The target, a type II restriction endonuclease or one domain of it, had this sequence: MLIQKVKTAIKVGDFILRRNHRNKIDLKYLSALSLKILTDDIARIYLFVEDGIIKKIGGSTSKGGIKSTMSFYTSAMTGSPGVPRFILHLLVEKSLKKGSKMELFMITSPKTLATVNGLFGSKKVEIASFKEMEDLCKFDYYSRKNKYPDWNFQENHQPYPADLAKKHVLYHQKRLRSRQKKK

The starting design, a 65-residue minibinder, had this sequence: SENIDFIKEAAVQMKKDDKGKFTDDNTLEETISFIRFAARVFGMKDFTDDDVQEIIDYVEEERKQ

Modelled complex:
Amino acid sequence: MLIQKVKTAIKVGDFILRRNHRNKIDLKYLSALSLKILTDDIARIYLFVEDGIIKKIGGSTSKGGIKSTMSFYTSAMTGSPGVPRFILHLLVEKSLKKGSKMELFMITSPKTLATVNGLFGSKKVEIASFKEMEDLCKFDYYSRKNKYPDWNFQENHQPYPADLAKKHVLYHQKRLRSRQKKK
Amino acid sequence: SENIDFIKEAAVQMKKDDKGKFTDDNTLEETISFIRFAARVFGMKDFTDDDVQEIIDYVEEERKQ
Repeated sequence: MLIQKVKTAIKVGDFILRRNHRNKIDLKYLSALSLKILTDDIARIYLFVEDGIIKKIGGSTSKGGIKSTMSFYTSAMTGSPGVPRFILHLLVEKSLKKGSKMELFMITSPKTLATVNGLFGSKKVEIASFKEMEDLCKFDYYSRKNKYPDWNFQENHQPYPADLAKKHVLYHQKRLRSRQKKK
Repeated sequence: SENIDFIKEAAVQMKKDDKGKFTDDNTLEETISFIRFAARVFGMKDFTDDDVQEIIDYVEEERKQ
């Protein structure tokens, strides 16, 4: 599915290669975006886009906004990363190395508050979570393509690419060997 | 089977130091835990105790040489 068909999405930045660093990629945010937009804790859907094609749909409401969410992927070669963020980091690196353009897009919805009455007054509570937004975006994608995006391996019930899965196993093996040396 | 062959070699290397010499720095339980972790990363749904033992036997055979 082409990103240009998604009217609700805004471009956030461009992925770039890093040299001589354990983390192989970084994200250059558009200078036109305010720090408030990048750090607002509002529910958000993020789209990884390769050469104009949507490759991954994800969602978050974590503290620190889209910048914090993307640090999960750009710093994936640190510590003991789980397989999903490690694989996505390497997929972006592979795409950039073959000369493809990797872009990040975001969908947000206005914060919607409902008034709920209590014993002594009312309280505003946020309705519609990022999970509902993510489910709708994935449903819209699936309804058109009859599958999820290629990098949504779990939703597609697909194994991770074997060459990248091997790299994850070797990363973990190296960390275990380092810990044994310190014992 | 290609995944099993990879896990065999990865388990052998986990038992070696930086100079390629076998050590006793990890336990059998730690080695089994690594083997099962690798199988999960590859999504090997039919990975059995017999597969684990096959890999352990391979590692011990390599240690003897």

The site lay mainly along a helical stretch near the target's C-terminus. There, the target's Ala165, Val169, Leu170 and Leu176 offered nonpolar surface, Gln173 and Gln180 offered hydrogen bonds, and Lys166, Arg177 and Lys181 carried positive charge. The binder met this surface with its first two helices and the loop between them. Every target residue named here is numbered above 80, and all lower numbers belong to the binder.

All structures and outcomes were computed, and none was measured in an experiment. Each design carried one replacement and was compared with the baseline, the best design up to that point.

In the p.Ala38Met variant, predicted recognition of the target was poorer than in the starting design. Ala38, in the binder's second helix, had rested against the target's Val169. The methionine variant could not be placed reliably on the target, so its contacts were unknown, but a space suited to a methyl group may have been too tight for the longer side chain.

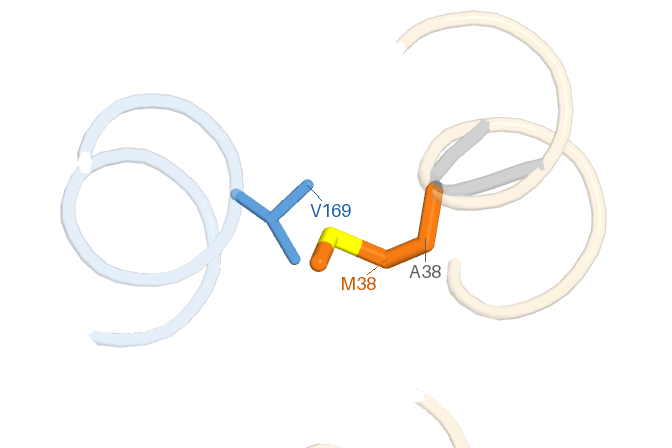
The p.Ala38Met variant laid onto the baseline pose near target Val169, with the old side chain gray, the new one orange and the target blue. These views use one predicted model apiece and draw its polar contacts as dashes; the text goes by what most predictions agree on, which may be fewer bonds.

The p.Phe6Gln variant was predicted to bind less strongly than the baseline. From the binder's first helix, Phe6 had lain across Lys166, Val169 and Leu170 of the target. No dependable arrangement emerged with glutamine, whose polar amide was probably a poor substitute for a broad ring on this largely nonpolar patch.

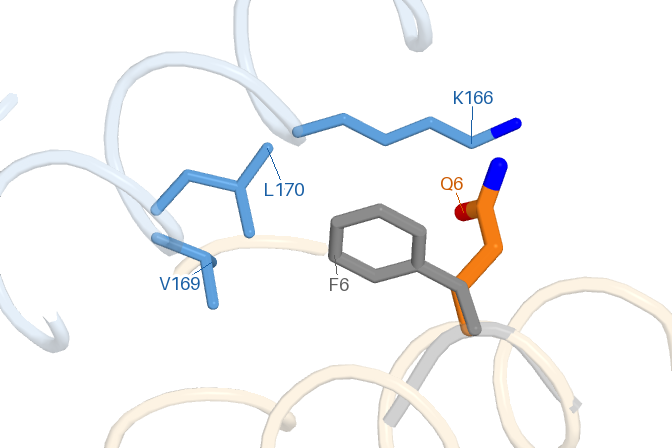
The p.Phe6Gln variant laid onto the baseline pose, with target Lys166, Val169 and Leu170.

Applied to this binder, p.Asp18His was predicted to be detrimental to binding. Asp18, in the binder's loop, had formed a salt bridge with the target's Lys181. The variant's position on the target was uncertain, but histidine lacks a negative charge, so loss of that attraction was a plausible cause.

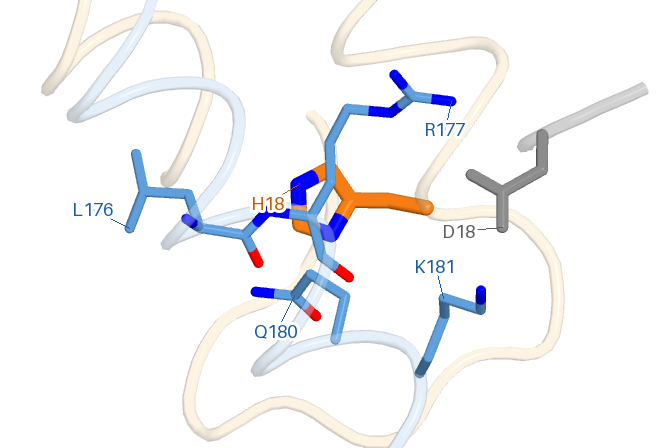
The p.Asp18His variant laid onto the baseline pose, with target Leu176, Arg177, Gln180 and Lys181.

The replacement p.Phe42Leu greatly stabilized the modelled complex, and this design became the baseline. In the second helix, Phe42 had touched the target's Ala165, Lys166 and Val169. Leucine kept Ala165 and Lys166 but gave up Val169, while the binder's neighboring Val41 gained contact with the target's Val83. The smaller, still nonpolar side chain may have let this end of the helix settle more comfortably, which would make fit more important here than reach.

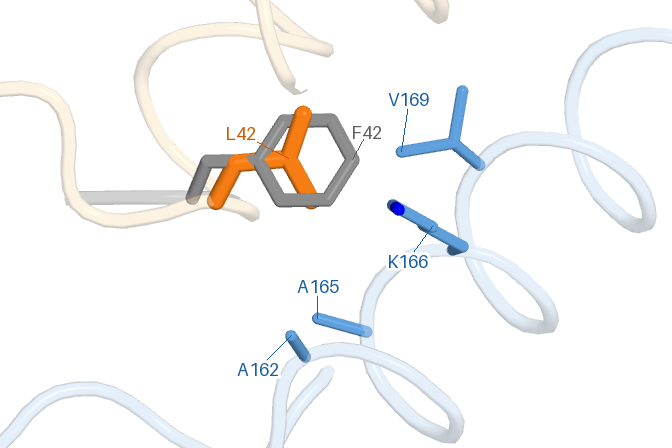
Close-up of p.Phe42Leu with target Ala162, Ala165, Lys166 and Val169.

There was reason to expect that p.Asp18Gln made binding much weaker. In the new baseline, Asp18 formed salt bridges with the target's Arg177 as well as Lys181, whereas the glutamine variant yielded no trustworthy complex. Glutamine, like histidine, can form hydrogen bonds, so the two results together suggested that polarity alone could not stand in for negative charge.

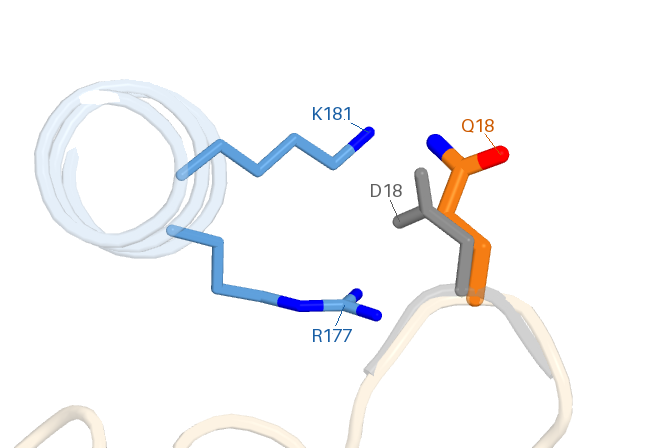
The p.Asp18Gln variant laid onto the baseline pose, with target Arg177 and Lys181.

With p.Met14Leu, predicted recognition of the target was better, and the replacement joined Leu42 in the baseline. Met14, in the first helix, had leaned on the target's Gln173. Leucine preserved that contact and also reached Leu176. Its branched side chain probably covered this nonpolar neighbor better, and it had less flexibility to lose on binding than methionine.

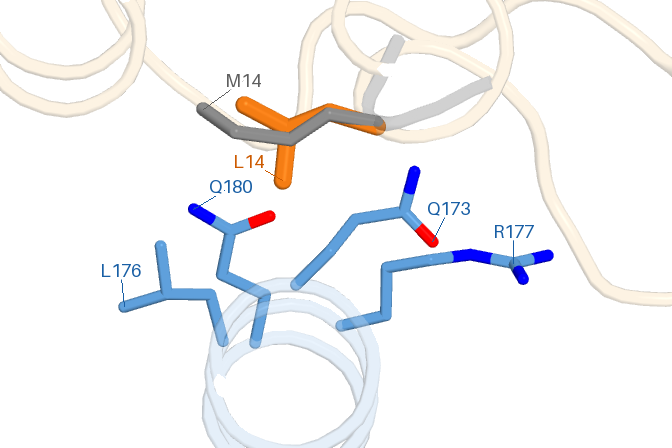
Close-up of p.Met14Leu with target Gln173, Leu176, Arg177 and Gln180.

The p.Lys16Ala variant was computed to bind less strongly than the baseline. The backbone of Lys16 had hydrogen-bonded to the target's Arg177, but alanine made no lasting contact. Further along the loop, Asp17 lost its backbone bond to Arg177, and Asp18 lost its salt bridges. New contacts from the binder's Glu2, Gln13 and Glu30 to the target's Lys166, Arg177 and Gln180, respectively, did not compensate. Although Lys16 bonded through its backbone, its side chain may have helped to hold the loop in shape.

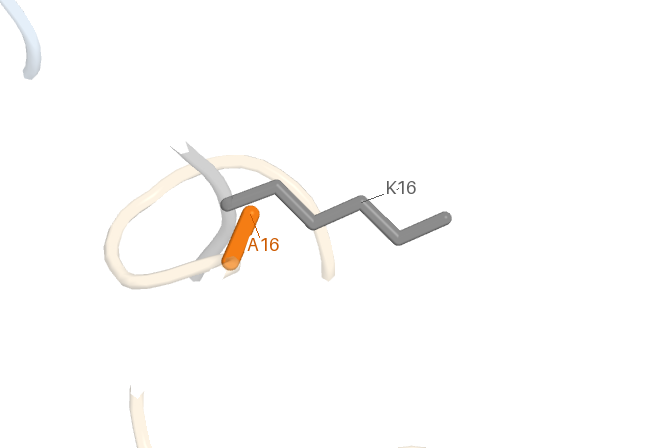
Close-up of p.Lys16Ala, with no target residue near enough to be drawn.

The replacement p.Glu30Trp was predicted to harm binding. Glu30, in the second helix, had only grazed the target's Gln180 and Lys183, whereas tryptophan lay against Leu176 and Arg179. These contacts did not explain the decline, and the added packing was evidently no guarantee of a better design.

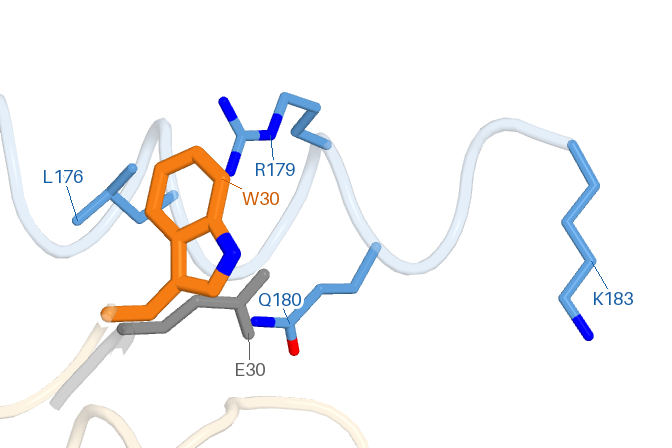
Close-up of p.Glu30Trp with target Leu176, Arg179, Gln180 and Lys183.

The computed outcome of p.Asn26Phe was a more stable complex, and it was carried forward with Leu14 and Leu42. In the loop, Asn26 had touched only the target's Gln180, while phenylalanine spread across Leu176, Arg177 and Gln180. The binder's Asp25 gained a backbone hydrogen bond to Gln180, although Gln13 lost its own to Arg177 and Phe34 lost contact with Leu176. The ring probably repaid these losses by covering the leucine together with the hydrocarbon portions of its polar neighbors.

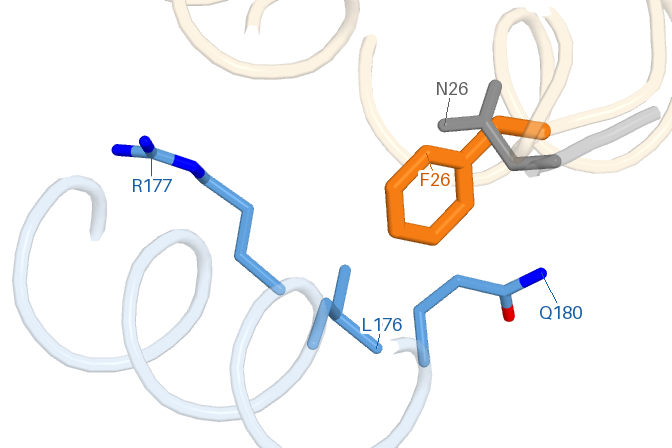
Close-up of p.Asn26Phe with target Leu176, Arg177 and Gln180.

Binding was expected to be much weaker with p.Ala38Trp. Ala38 had still sat against the target's Val169, and with tryptophan no credible placement was found. Together with the methionine result, this pointed to a close approach between the binder and target helices that left little room for bulk.

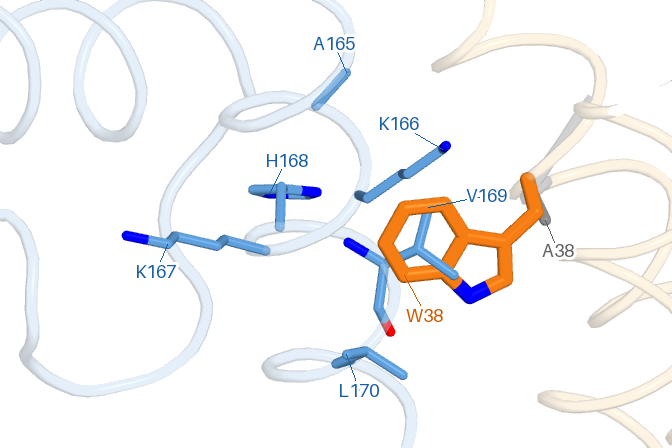
The p.Ala38Trp variant laid onto the baseline pose, with target residues Ala165 through Leu170.

In the p.Phe34Trp variant, modelled recognition of the target was poorer. Phe34, in the second helix, had contacted the target's Val169, His172 and Gln173. Tryptophan exchanged His172 for Leu176, and the binder's Leu14 lost its own contact with Leu176. The larger ring may thus have competed with a neighbor for surface that was already well covered.

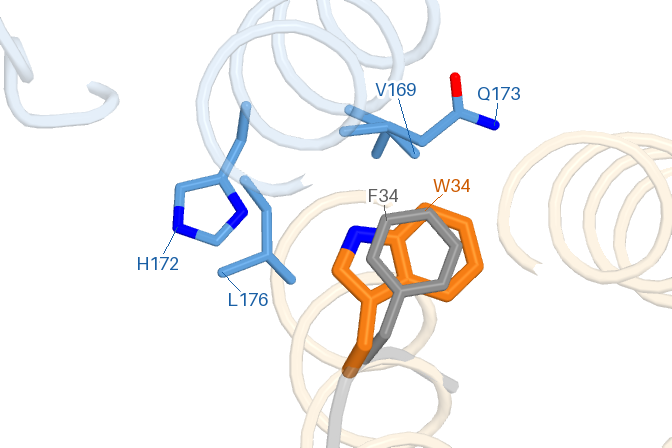
Close-up of p.Phe34Trp with target Val169, His172, Gln173 and Leu176.

The p.Phe6Met variant was predicted to bind far less strongly than the baseline. Phe6 had spanned the target's Lys166, Val169 and Leu170, but the methionine complex was too uncertain for contacts to be assigned. Since methionine is also nonpolar, hydrophobicity alone seemed insufficient, and the flat, rigid shape of the ring probably mattered.

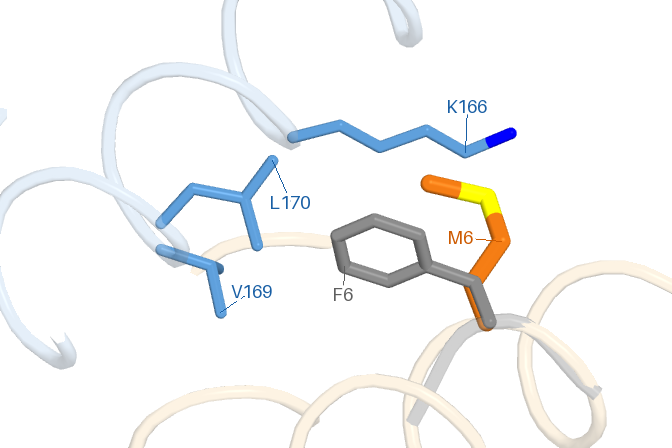
The p.Phe6Met variant laid onto the baseline pose, with target Lys166, Val169 and Leu170.

Applied to the baseline, p.Leu14Arg was predicted to be highly detrimental to binding. Arginine retained the contact with the target's Gln173 but lost Leu176. In the binder's loop, the salt bridge from Asp18 to Lys181 and the backbone bond from Asp25 to Gln180 disappeared, and in the second helix Phe34 parted from His172. A long, positive side chain near the target's Arg177 may have brought repulsion as well as poorer packing.

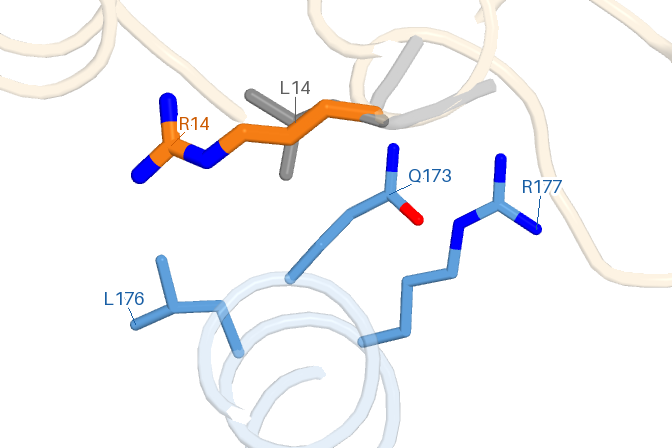
Close-up of p.Leu14Arg with target Gln173, Leu176 and Arg177.

The replacement p.Phe6Glu severely destabilized the modelled complex. In principle, glutamate could have paired with the target's Lys166, on which the ring had rested, but no reliable binding geometry resulted. Any such attraction was probably outweighed by uncovering Val169 and Leu170 or by burying a charge against them.

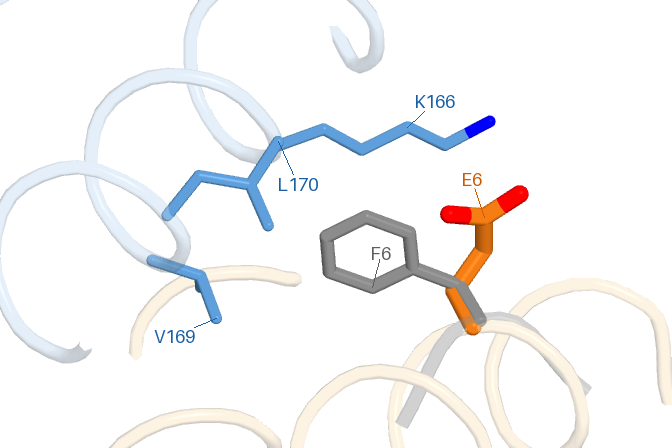
Close-up of p.Phe6Glu with target Lys166, Val169 and Leu170.

There was reason to expect far weaker binding from p.Leu42Glu. Leu42 had nestled against the target's Ala165 and Lys166, and the glutamate variant could not be positioned with any certainty. As at position 6, an acid did not profit from the nearby lysine, which suggested that these positions used its hydrocarbon stem more than its charged tip.

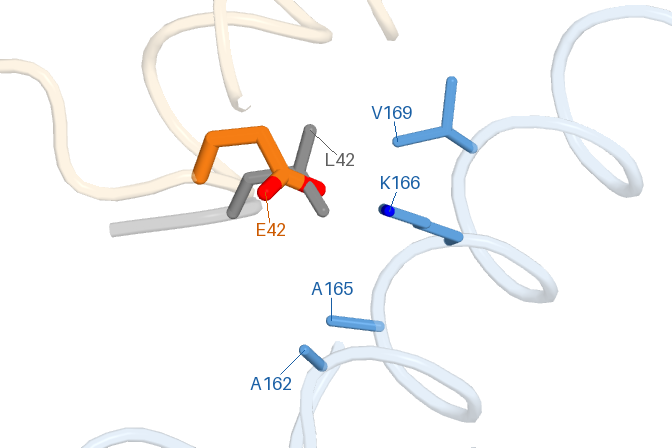
Close-up of p.Leu42Glu with target Ala162, Ala165, Lys166 and Val169.

In the p.Phe37Ile variant, predicted recognition of the target was essentially intact, and with no clear gain the baseline kept phenylalanine. From the second helix, Phe37 had lain against the target's His168 and His172. Isoleucine held only His172, and the binder's Phe34 lost contact with that residue. Full coverage of these histidines therefore appeared dispensable.

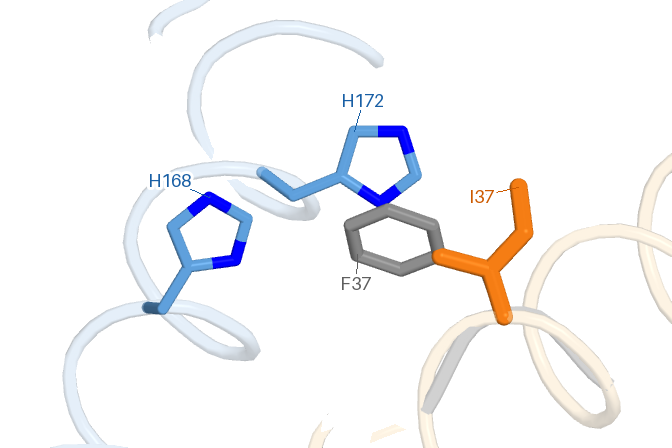
Close-up of p.Phe37Ile with target His168 and His172.

The p.Phe6Val variant was computed to bind much less strongly than the baseline. Valine still touched the target's Lys166 but no longer reached Val169 or Leu170. Backbone hydrogen bonds to the target's Gln173 and Arg177 passed from the binder's Ala10 and Asp17 to Gln13 and Leu14, respectively, and Asp18 lost its salt bridge with Arg177. The short side chain apparently left the patch unfilled and may have let the binder shift along the site.

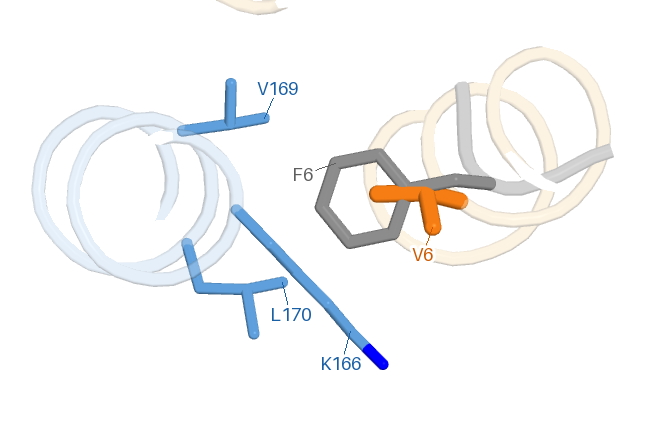
Close-up of p.Phe6Val with target Lys166, Val169 and Leu170.

The best design of the series was p.Met14Leu + p.Asn26Phe + p.Phe42Leu, which ranked far above the start and had a confidently predicted interface. Its sequence was: SENIDFIKEAAVQLKKDDKGKFTDDFTLEETISFIRFAARVLGMKDFTDDDVQEIIDYVEEERKQ

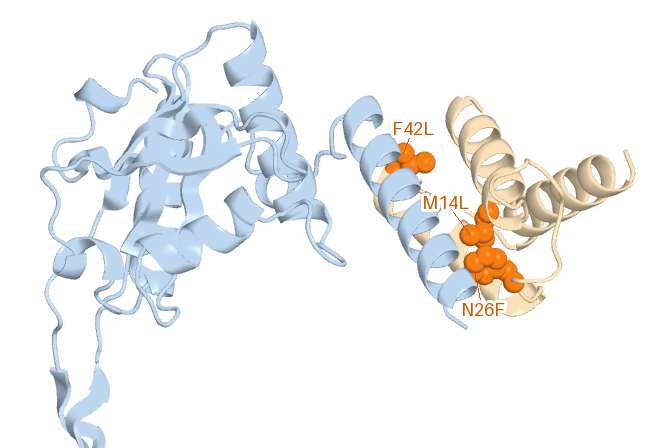
The whole final complex, with the target pale blue, the binder pale orange and the side chains that differ from the start as orange spheres.

The predictions favored a binder that laid closely fitted nonpolar side chains along the target helix. Around the target's Ala165, Lys166, Val169 and Leu170, this meant phenylalanine at binder position 6, a small alanine at 38, and leucine in preference to phenylalanine at 42. Further along, from Gln173 to Gln180, it meant leucine at 14 and phenylalanine at 26, both reaching the target's Leu176, with phenylalanine retained at 34. Position 37 was more forgiving and accepted isoleucine. At the basic end of the site, the predictions favored keeping Lys16, the loop's backbone hydrogen bonds, and a negative Asp18 facing the target's Arg177 and Lys181.

The predictions disfavored added bulk at binder position 38, tryptophan at 30 or 34, loss of the acid at 18, and every tested substitute for the ring at 6. They also weighed heavily against the charged side chains tried at packing positions 6, 14 and 42, even where an opposite charge lay close by on the target.